# Fitting a Minibinder to a YgiT-Type Zinc Finger Protein

A surface that mixes charged groups, exposed backbone and nonpolar side chains poses a chemical problem: a binder must cover the greasy parts without stranding polar groups away from water. The target here, a bacterial YgiT-type zinc finger domain-containing protein, presented such a site across its loops, strands and a helix.

Target sequence: MKCDFCDNERVNIRKVSRTYGQGKDLLVIENIPVINCPECGEIYLTAETLHEIERIKSNRKTLAVTRFVEVANFGEENPPLAV

Starting sequence of the 66-residue minibinder: GSYRRISFNEFKNILYKGIKVKLLVKDKNGNVDQLSSKMSEKEIEIIIPVIRRILDQGGAVYAYFN

Backbone model:
């Protein structure tokens, strides 16, 4: 497989996690296959991968599993106490 | 160079002509991913409705020309 940008033939697939939305609408998609070219440093998605990401976003109520997640505010020294 | 916002028709033209540029896709929430610009005809057919939907929901596509 050749890099789209520099034609290096030693590209690899990396699995990454991405967050979509914010706050109560936050969605995490794990194991997204991204193409990584070690020669030029580009990281990019195939058409099929972007299609799957959008399918998951559109069907999150069926496809996503609810988990508890720790949320921290950047710069917060004293988060509010839980009620 | 810099990234320039492009229309849906420009996006299709880039893909069908195989123009070698960097493509960024931004959704309505501001999430950005780089998309391959070297696609087979089958891959182009898969991505066209995806990009149409992203744009219709308030997203954008950008291209970087050298």
């Amino acid at each position: 497989m050749k890099c789209d940008f520099c034609d290096n033939e030693r590209v690899n697939i990396r699995k990454v996690s991405r967050t979509y939305g914010q706050g109560k609408d936050l969605l995490v998609i794990e194991n997204i296959p991204v193409i990584n070219c070690p020669e030029c440093g580009e990281i990019y998605l195939t058409a099929e991968t972007l299609h799957e990401i959008e399918r998951i976003k559109s069907n999150r109520k069926t496809l996503a599993v609810t988990r508890f997640v720790e949320v921290a505010n950047f710069g917060e020294e004293n988060p509010p106490l839980a009620v | 160079g810099s990234y320039r916002r492009i229309s849906f028709n420009e996006f299709k033209n880039i893909l069908y002509k195989g123009i070698k540029v960097k493509l960024l896709v931004k959704d309505k929430n501001g999430n950005v991913d780089q998309l391959s610009s070297k696609m087979s005809e089958k891959e182009i057919e898969i991505i066209i409705p995806v990009i149409r939907r992203i744009l219709d929901q308030g997203g954008a596509v950008y291209a970087y020309f050298n």

All structures and binding effects below, however plausible, were computed rather than measured.

Initially, the binder's second strand and following loop lay along the target, with binder Gln34 and Ser36 making backbone hydrogen bonds to target Leu45. The binder's second helix faced the target's helix. Each mutant was built from the best binder so far, called the reference, and compared with it.

## The third strand and second helix

Following Y64M, the target was predicted to be bound better than by the starting design. Neither tyrosine nor methionine at this third-strand position kept a steady contact with the target, so the contacts did not explain the gain. This mutant became the reference.

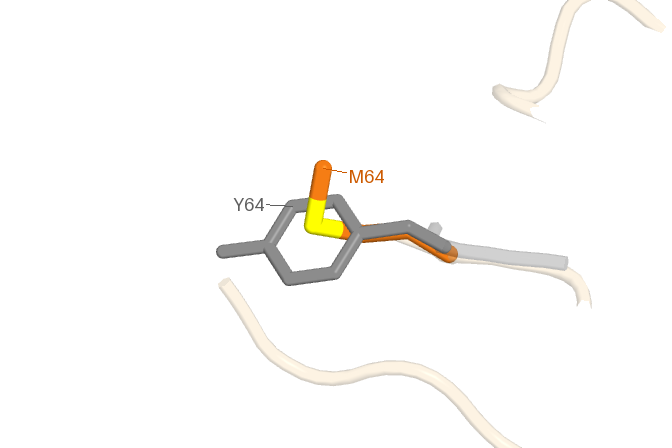
Y64M, with the old side chain gray and the new one orange; target residues, blue in close-ups, were too distant to be drawn here. Only one of the repeated predictions is pictured each time, with dashes for its possible hydrogen bonds; the text follows the consensus of the predictions, so the two can differ.

With I51F, the modelled complex seemed far more loosely bound. Binder Ile51, in the second helix, had only grazed target Leu50. Phenylalanine made no lasting target contact, and binder Ile54 also lost its contact with that leucine. The larger ring may have disturbed how the helix sat. The reference kept isoleucine.

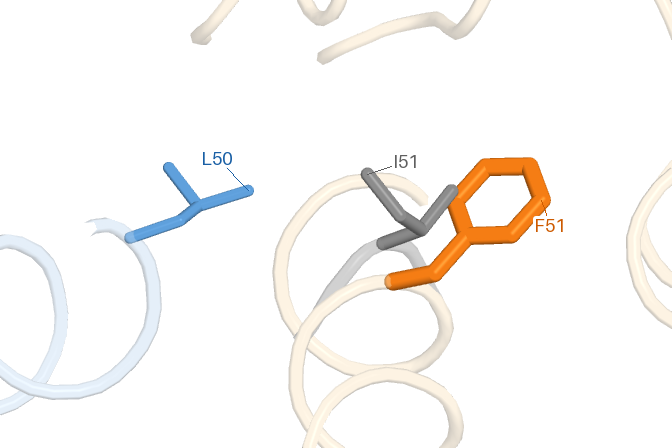
I51F beside target Leu50.

## The first two strands and the adjoining loop

In the K22H/N31F mutant, predicted recognition of the target was far poorer. On the binder's first strand, His22 still lay against target Phe5 but replaced lysine's salt bridge to target Glu42 with a hydrogen bond. On the second strand, binder Phe31 touched target Arg18 and Tyr20 but could not reproduce asparagine's hydrogen bond to the backbone of target Thr19. Binder Ser37 and Lys38 lost backbone bonds to target Asp4, although binder Arg53 gained a bond to target Ser58. The polar losses plausibly outweighed the gains, and neither mutation was kept.

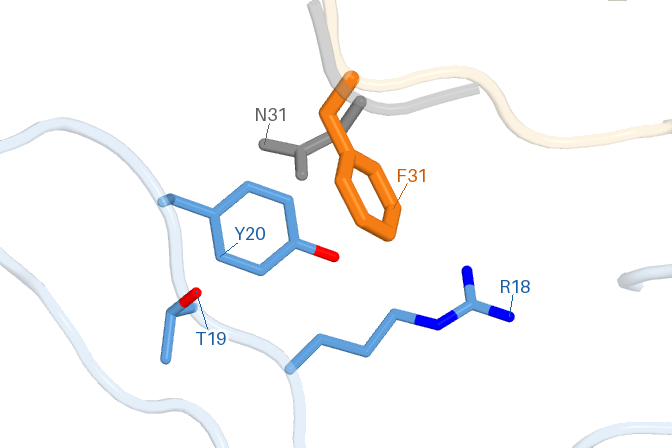
N31F with target Arg18, Thr19 and Tyr20.

Once S36M was introduced, the computed interaction persisted essentially unaltered. This binder loop position gave up its hydrogen bond to target Asp4 and gained contacts with target Thr46 and Ala47. It still touched target Tyr44 and paired with the backbone of target Leu45. Added packing may have offset the missing bond. The reference stayed unchanged.

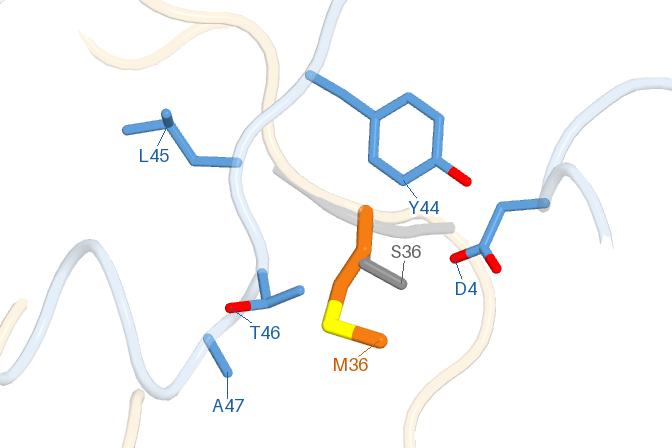
S36M among target Asp4, Tyr44, Leu45, Thr46 and Ala47.

## The loops and the helical face

S37K/E43F greatly weakened predicted affinity. Binder Lys37 retained serine's contact with target Phe5 and the bond from its own backbone to target Asp4, but lost the side-chain bond to that aspartate's backbone. In the helix, binder Phe43 touched target Glu48 as well as Ala47, placing a nonpolar ring beside a carboxylate. Elsewhere, contact with target Tyr20 shifted from binder Asn31 to Asn29. Either mutation could have caused the decline, and both were discarded.

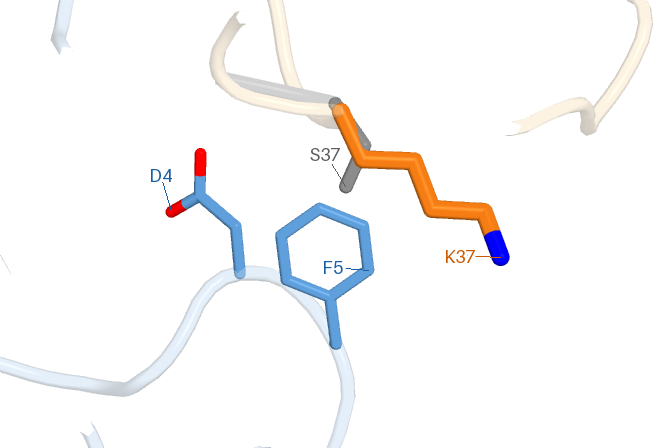
S37K beside target Asp4 and Phe5.

For N29Y/E43Q, the model indicated improved binding. Binder Tyr29 rested against target Tyr20 and Gly21, which the loop's asparagine had only brushed. Binder Gln43 kept its contact with target Ala47 and hydrogen-bonded to target Glu48, so the neutral amide may have relieved repulsion between two glutamates. Binder Ile46 also reached target Ala47, and binder Arg53 bonded to target Ser58. The mutations' shares could not be separated, and both entered the reference.

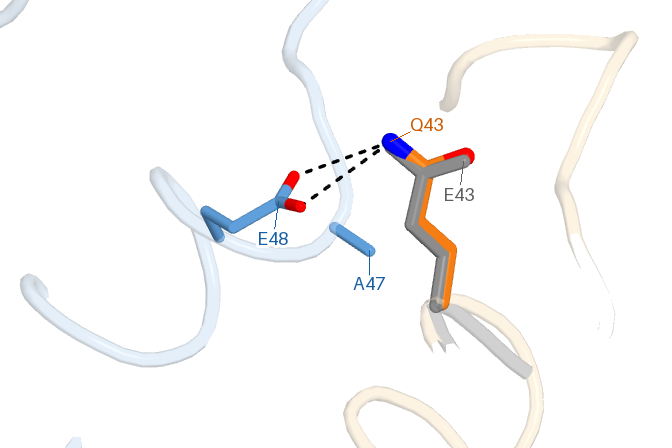
E43Q with target Ala47 and Glu48.

Following I47V/R53L, the target was expected to be bound about as well as by the reference. Shorter than isoleucine, binder Val47 reached target Ala47 but no longer Leu50. Farther along the helix, binder Leu53 exchanged arginine's hydrogen bond to target Ser58 for packing against target Glu54. The effects were either small or compensating, and neither mutation was carried forward.

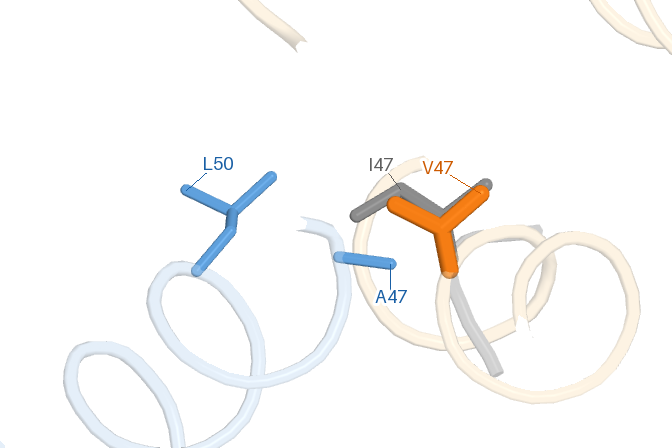
I47V facing target Ala47 and Leu50.

## The paired strands and the neighboring helix

With K22L/Q34R, the predicted complex seemed more loosely bound. Binder Leu22 still touched target Phe5 but could not form a salt bridge with target Glu42. Binder Arg34 supplied one in place of glutamine's hydrogen bond, while losing contact with target Phe5. Despite new contacts elsewhere, binder Ser36 lost its backbone pairing with target Leu45, and binder Ser37 lost its bonds to target Asp4. Moving the positive charge may have displaced this loop. The reference was retained.

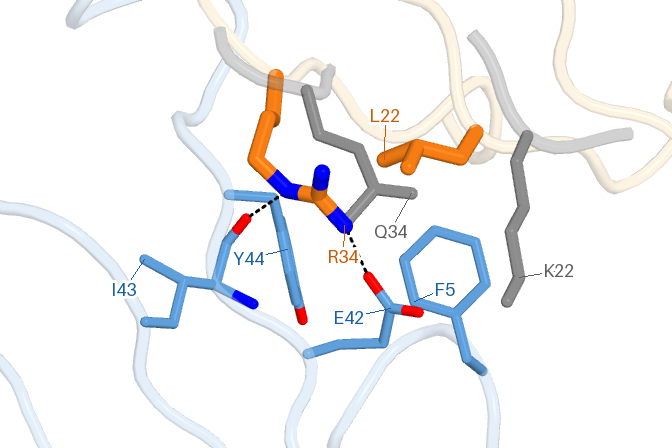
Q34R and K22L with target Phe5, Glu42, Ile43 and Tyr44.

In the I47L mutant, modelled recognition of the target was intact. Leucine has the same size as isoleucine with different branching, and it likewise touched target Ala47 and Leu50. Binder Lys22 lost contact with target Phe5, and binder Ser37 and Lys38 lost backbone bonds to target Asp4, without evident cost. Isoleucine stayed in the reference.

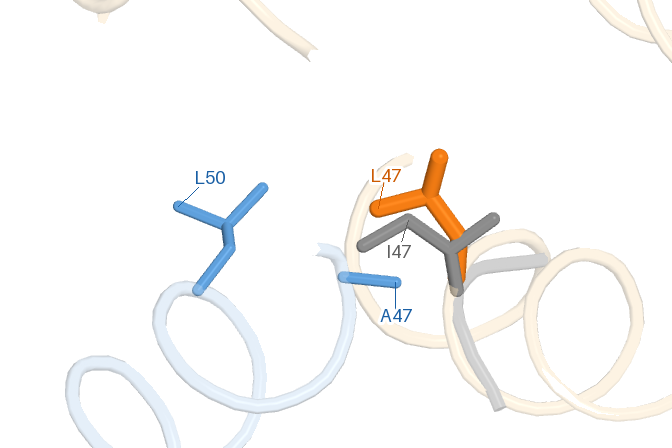
I47L against target Ala47 and Leu50.

## The turn between the strands

Once Y29N/N31D was introduced, the predicted interaction strengthened. Restored to asparagine, binder position 29 touched target Gly21 but no longer Tyr20. Binder Asp31 remained against target Tyr20 and bonded to the backbone of target Gly21 instead of Thr19. A carboxylate is a good acceptor for a backbone NH, which may have helped seat the strand.

Nearby, the backbone of binder Val32 gained a hydrogen bond to target Arg18, binder Asp33 bonded to target Tyr20, and binder Val25 met target Leu50. Binder Ser37 and Ile46 lost some contacts. Neither mutation was tested alone, and the pair passed into the reference.

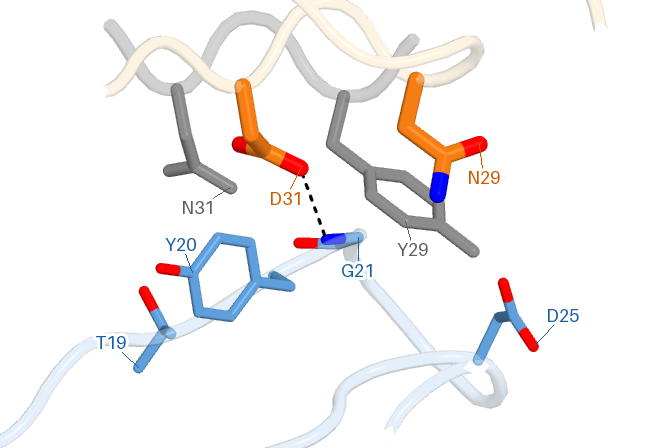
N31D and Y29N near target Thr19, Tyr20, Gly21 and Asp25.

## The target's nonpolar patch and acidic loop

K20S/I47R sharply weakened predicted affinity. No reliable bound arrangement emerged, so only the old contacts could be interpreted. Binder Lys20, in a loop, had formed a salt bridge with target Asp7, and binder Ile47 had covered target Ala47 and Leu50. Removing the bridge, forcing a charge onto a nonpolar patch, or both could have been responsible. The mutant was set aside.

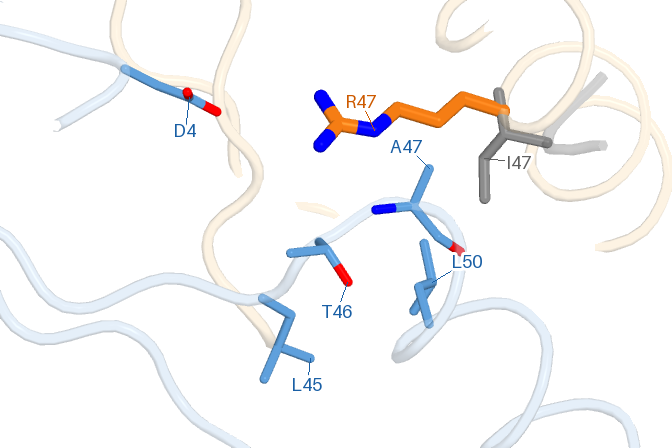
I47R with target Asp4, Leu45, Thr46, Ala47 and Leu50.

For K38H, the model indicated essentially unaltered binding. Binder His38 kept the backbone hydrogen bond to target Asp4 but lost lysine's packing there and its salt bridge to target Asp7. That bridge apparently contributed little, as is common when water competes for the charges. The reference kept lysine.

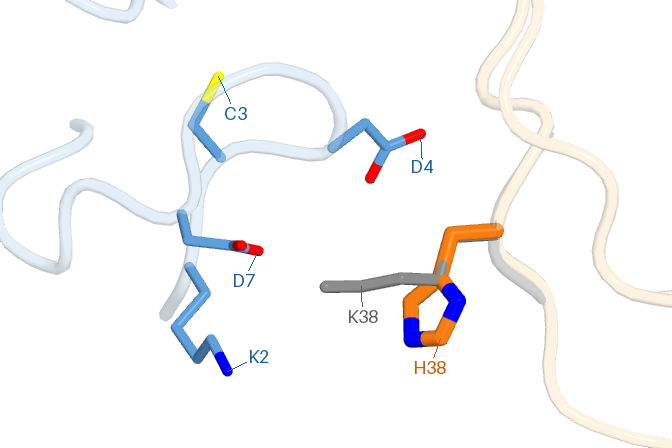
K38H beside target Lys2, Cys3, Asp4 and Asp7.

## The hairpin and the second helix

Following N29T, the target was predicted to be bound worse than by the reference. Threonine touched target Gly21 just as asparagine had. Farther away, binder Leu35 and Ser36 gained packing, but binder Ser36 lost its backbone pairing with target Leu45. Bonds from binder Ser37 to target Asp4 and from binder Lys38 to target Asp7 also disappeared. A β-branched residue may have reshaped the turn and shifted the binder. Asparagine was retained.

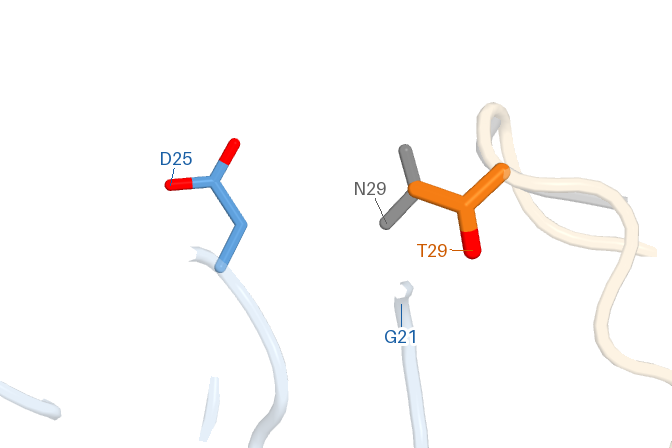
N29T near target Gly21 and Asp25.

With K22H alone, the computed complex seemed about as tightly bound. Histidine again preserved contact with target Phe5 and offered target Glu42 a hydrogen bond in place of a salt bridge. This tolerance suggested that N31F had been the costly half of K22H/N31F, although the reference had since changed. Lysine stayed.

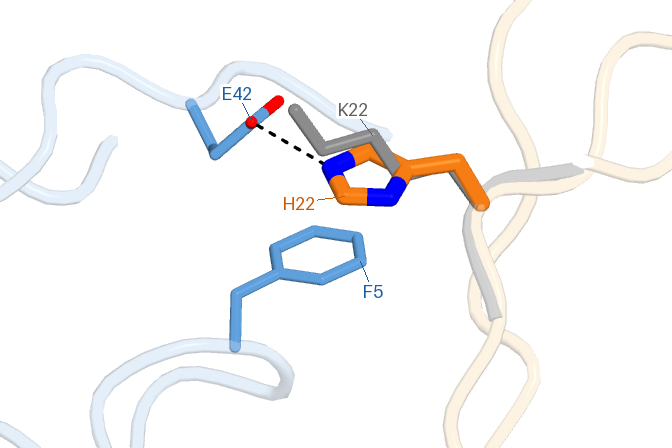
K22H with target Phe5 and Glu42.

In the D33Y/R53D mutant, predicted recognition was poorer. Binder Tyr33 spread across target Arg18, Tyr20, Leu45, Leu50 and Ile53 and kept a hydrogen bond to target Tyr20, but forfeited aspartate's salt bridge with target Arg18. Binder Asp53 lost arginine's bond to target Ser58 and may have been repelled by target Glu54. Binder Asn29 and Asp31 also let go of target Gly21. Broader packing apparently did not repay these losses, and neither mutation was kept.

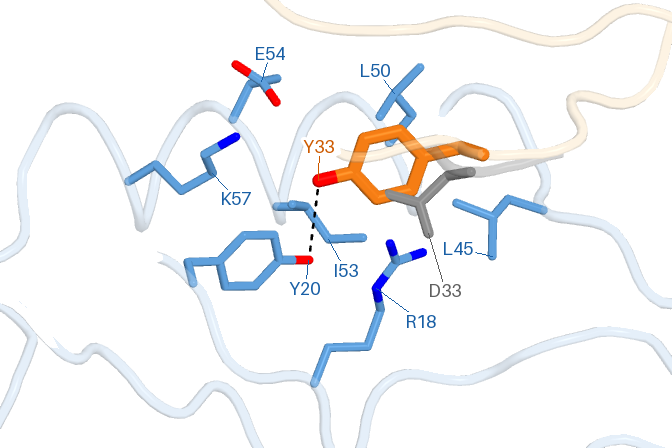
D33Y among target Arg18, Tyr20, Leu45, Leu50 and Ile53.

Once I47L was introduced into the current reference, the modelled interaction weakened. Leucine again matched isoleucine's contacts with target Ala47 and Leu50. Binder Asp33 lost its packing against target Tyr20, while binder Ser37 gained contact with target Phe5. These shifts did not clearly explain why a previously tolerated mutation now carried a cost. The reference kept isoleucine.

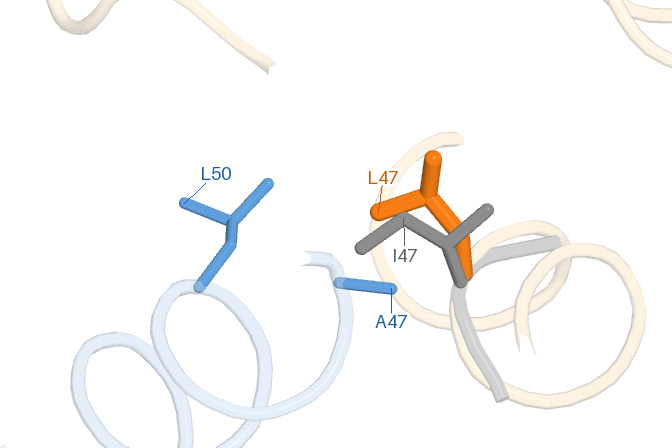
I47L beside target Ala47 and Leu50.

## The whole interface

The best design combined N31D, E43Q and Y64M and was predicted to bind far better than the starting design.

Final sequence: GSYRRISFNEFKNILYKGIKVKLLVKDKNGDVDQLSSKMSEKQIEIIIPVIRRILDQGGAVYAMFN

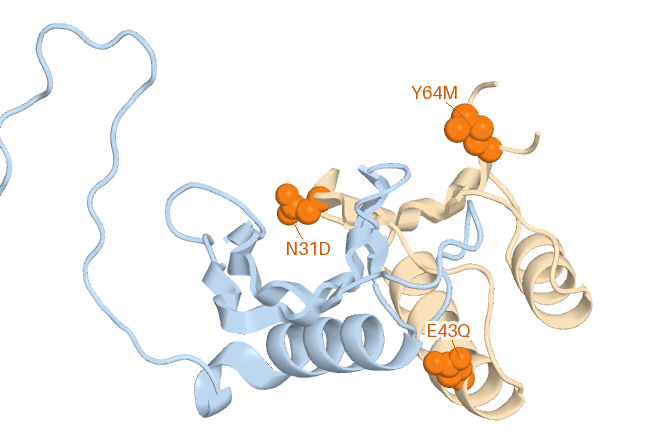
The final complex, with the target pale blue, the binder pale orange and the side chains that differ from the start as orange spheres.

The predictions favored a binder that paired Gln34 and Ser36 with the backbone of target Leu45 while holding its loop against target Asp4. On the second strand, they favored small acidic side chains: binder Asp31 toward the backbone of target Gly21, and binder Asp33 toward target Arg18 and Tyr20. The preferred helix offered neutral, polar Gln43 to target Glu48 and aliphatic Ile47 to target Ala47 and Leu50. Methionine was favored at binder position 64, away from the interface, while S36M, K38H and K22H were each tolerated.

The predictions disfavored phenylalanine at binder position 51 and threonine at 29. They also disfavored double mutants that put aromatic rings at binder positions 31, 33 or 43, or positive charges at 34, 37 or 47, although individual blame remained uncertain. Overall, predicted binding benefited more from well-matched polar groups beside a compact nonpolar patch than from added bulk.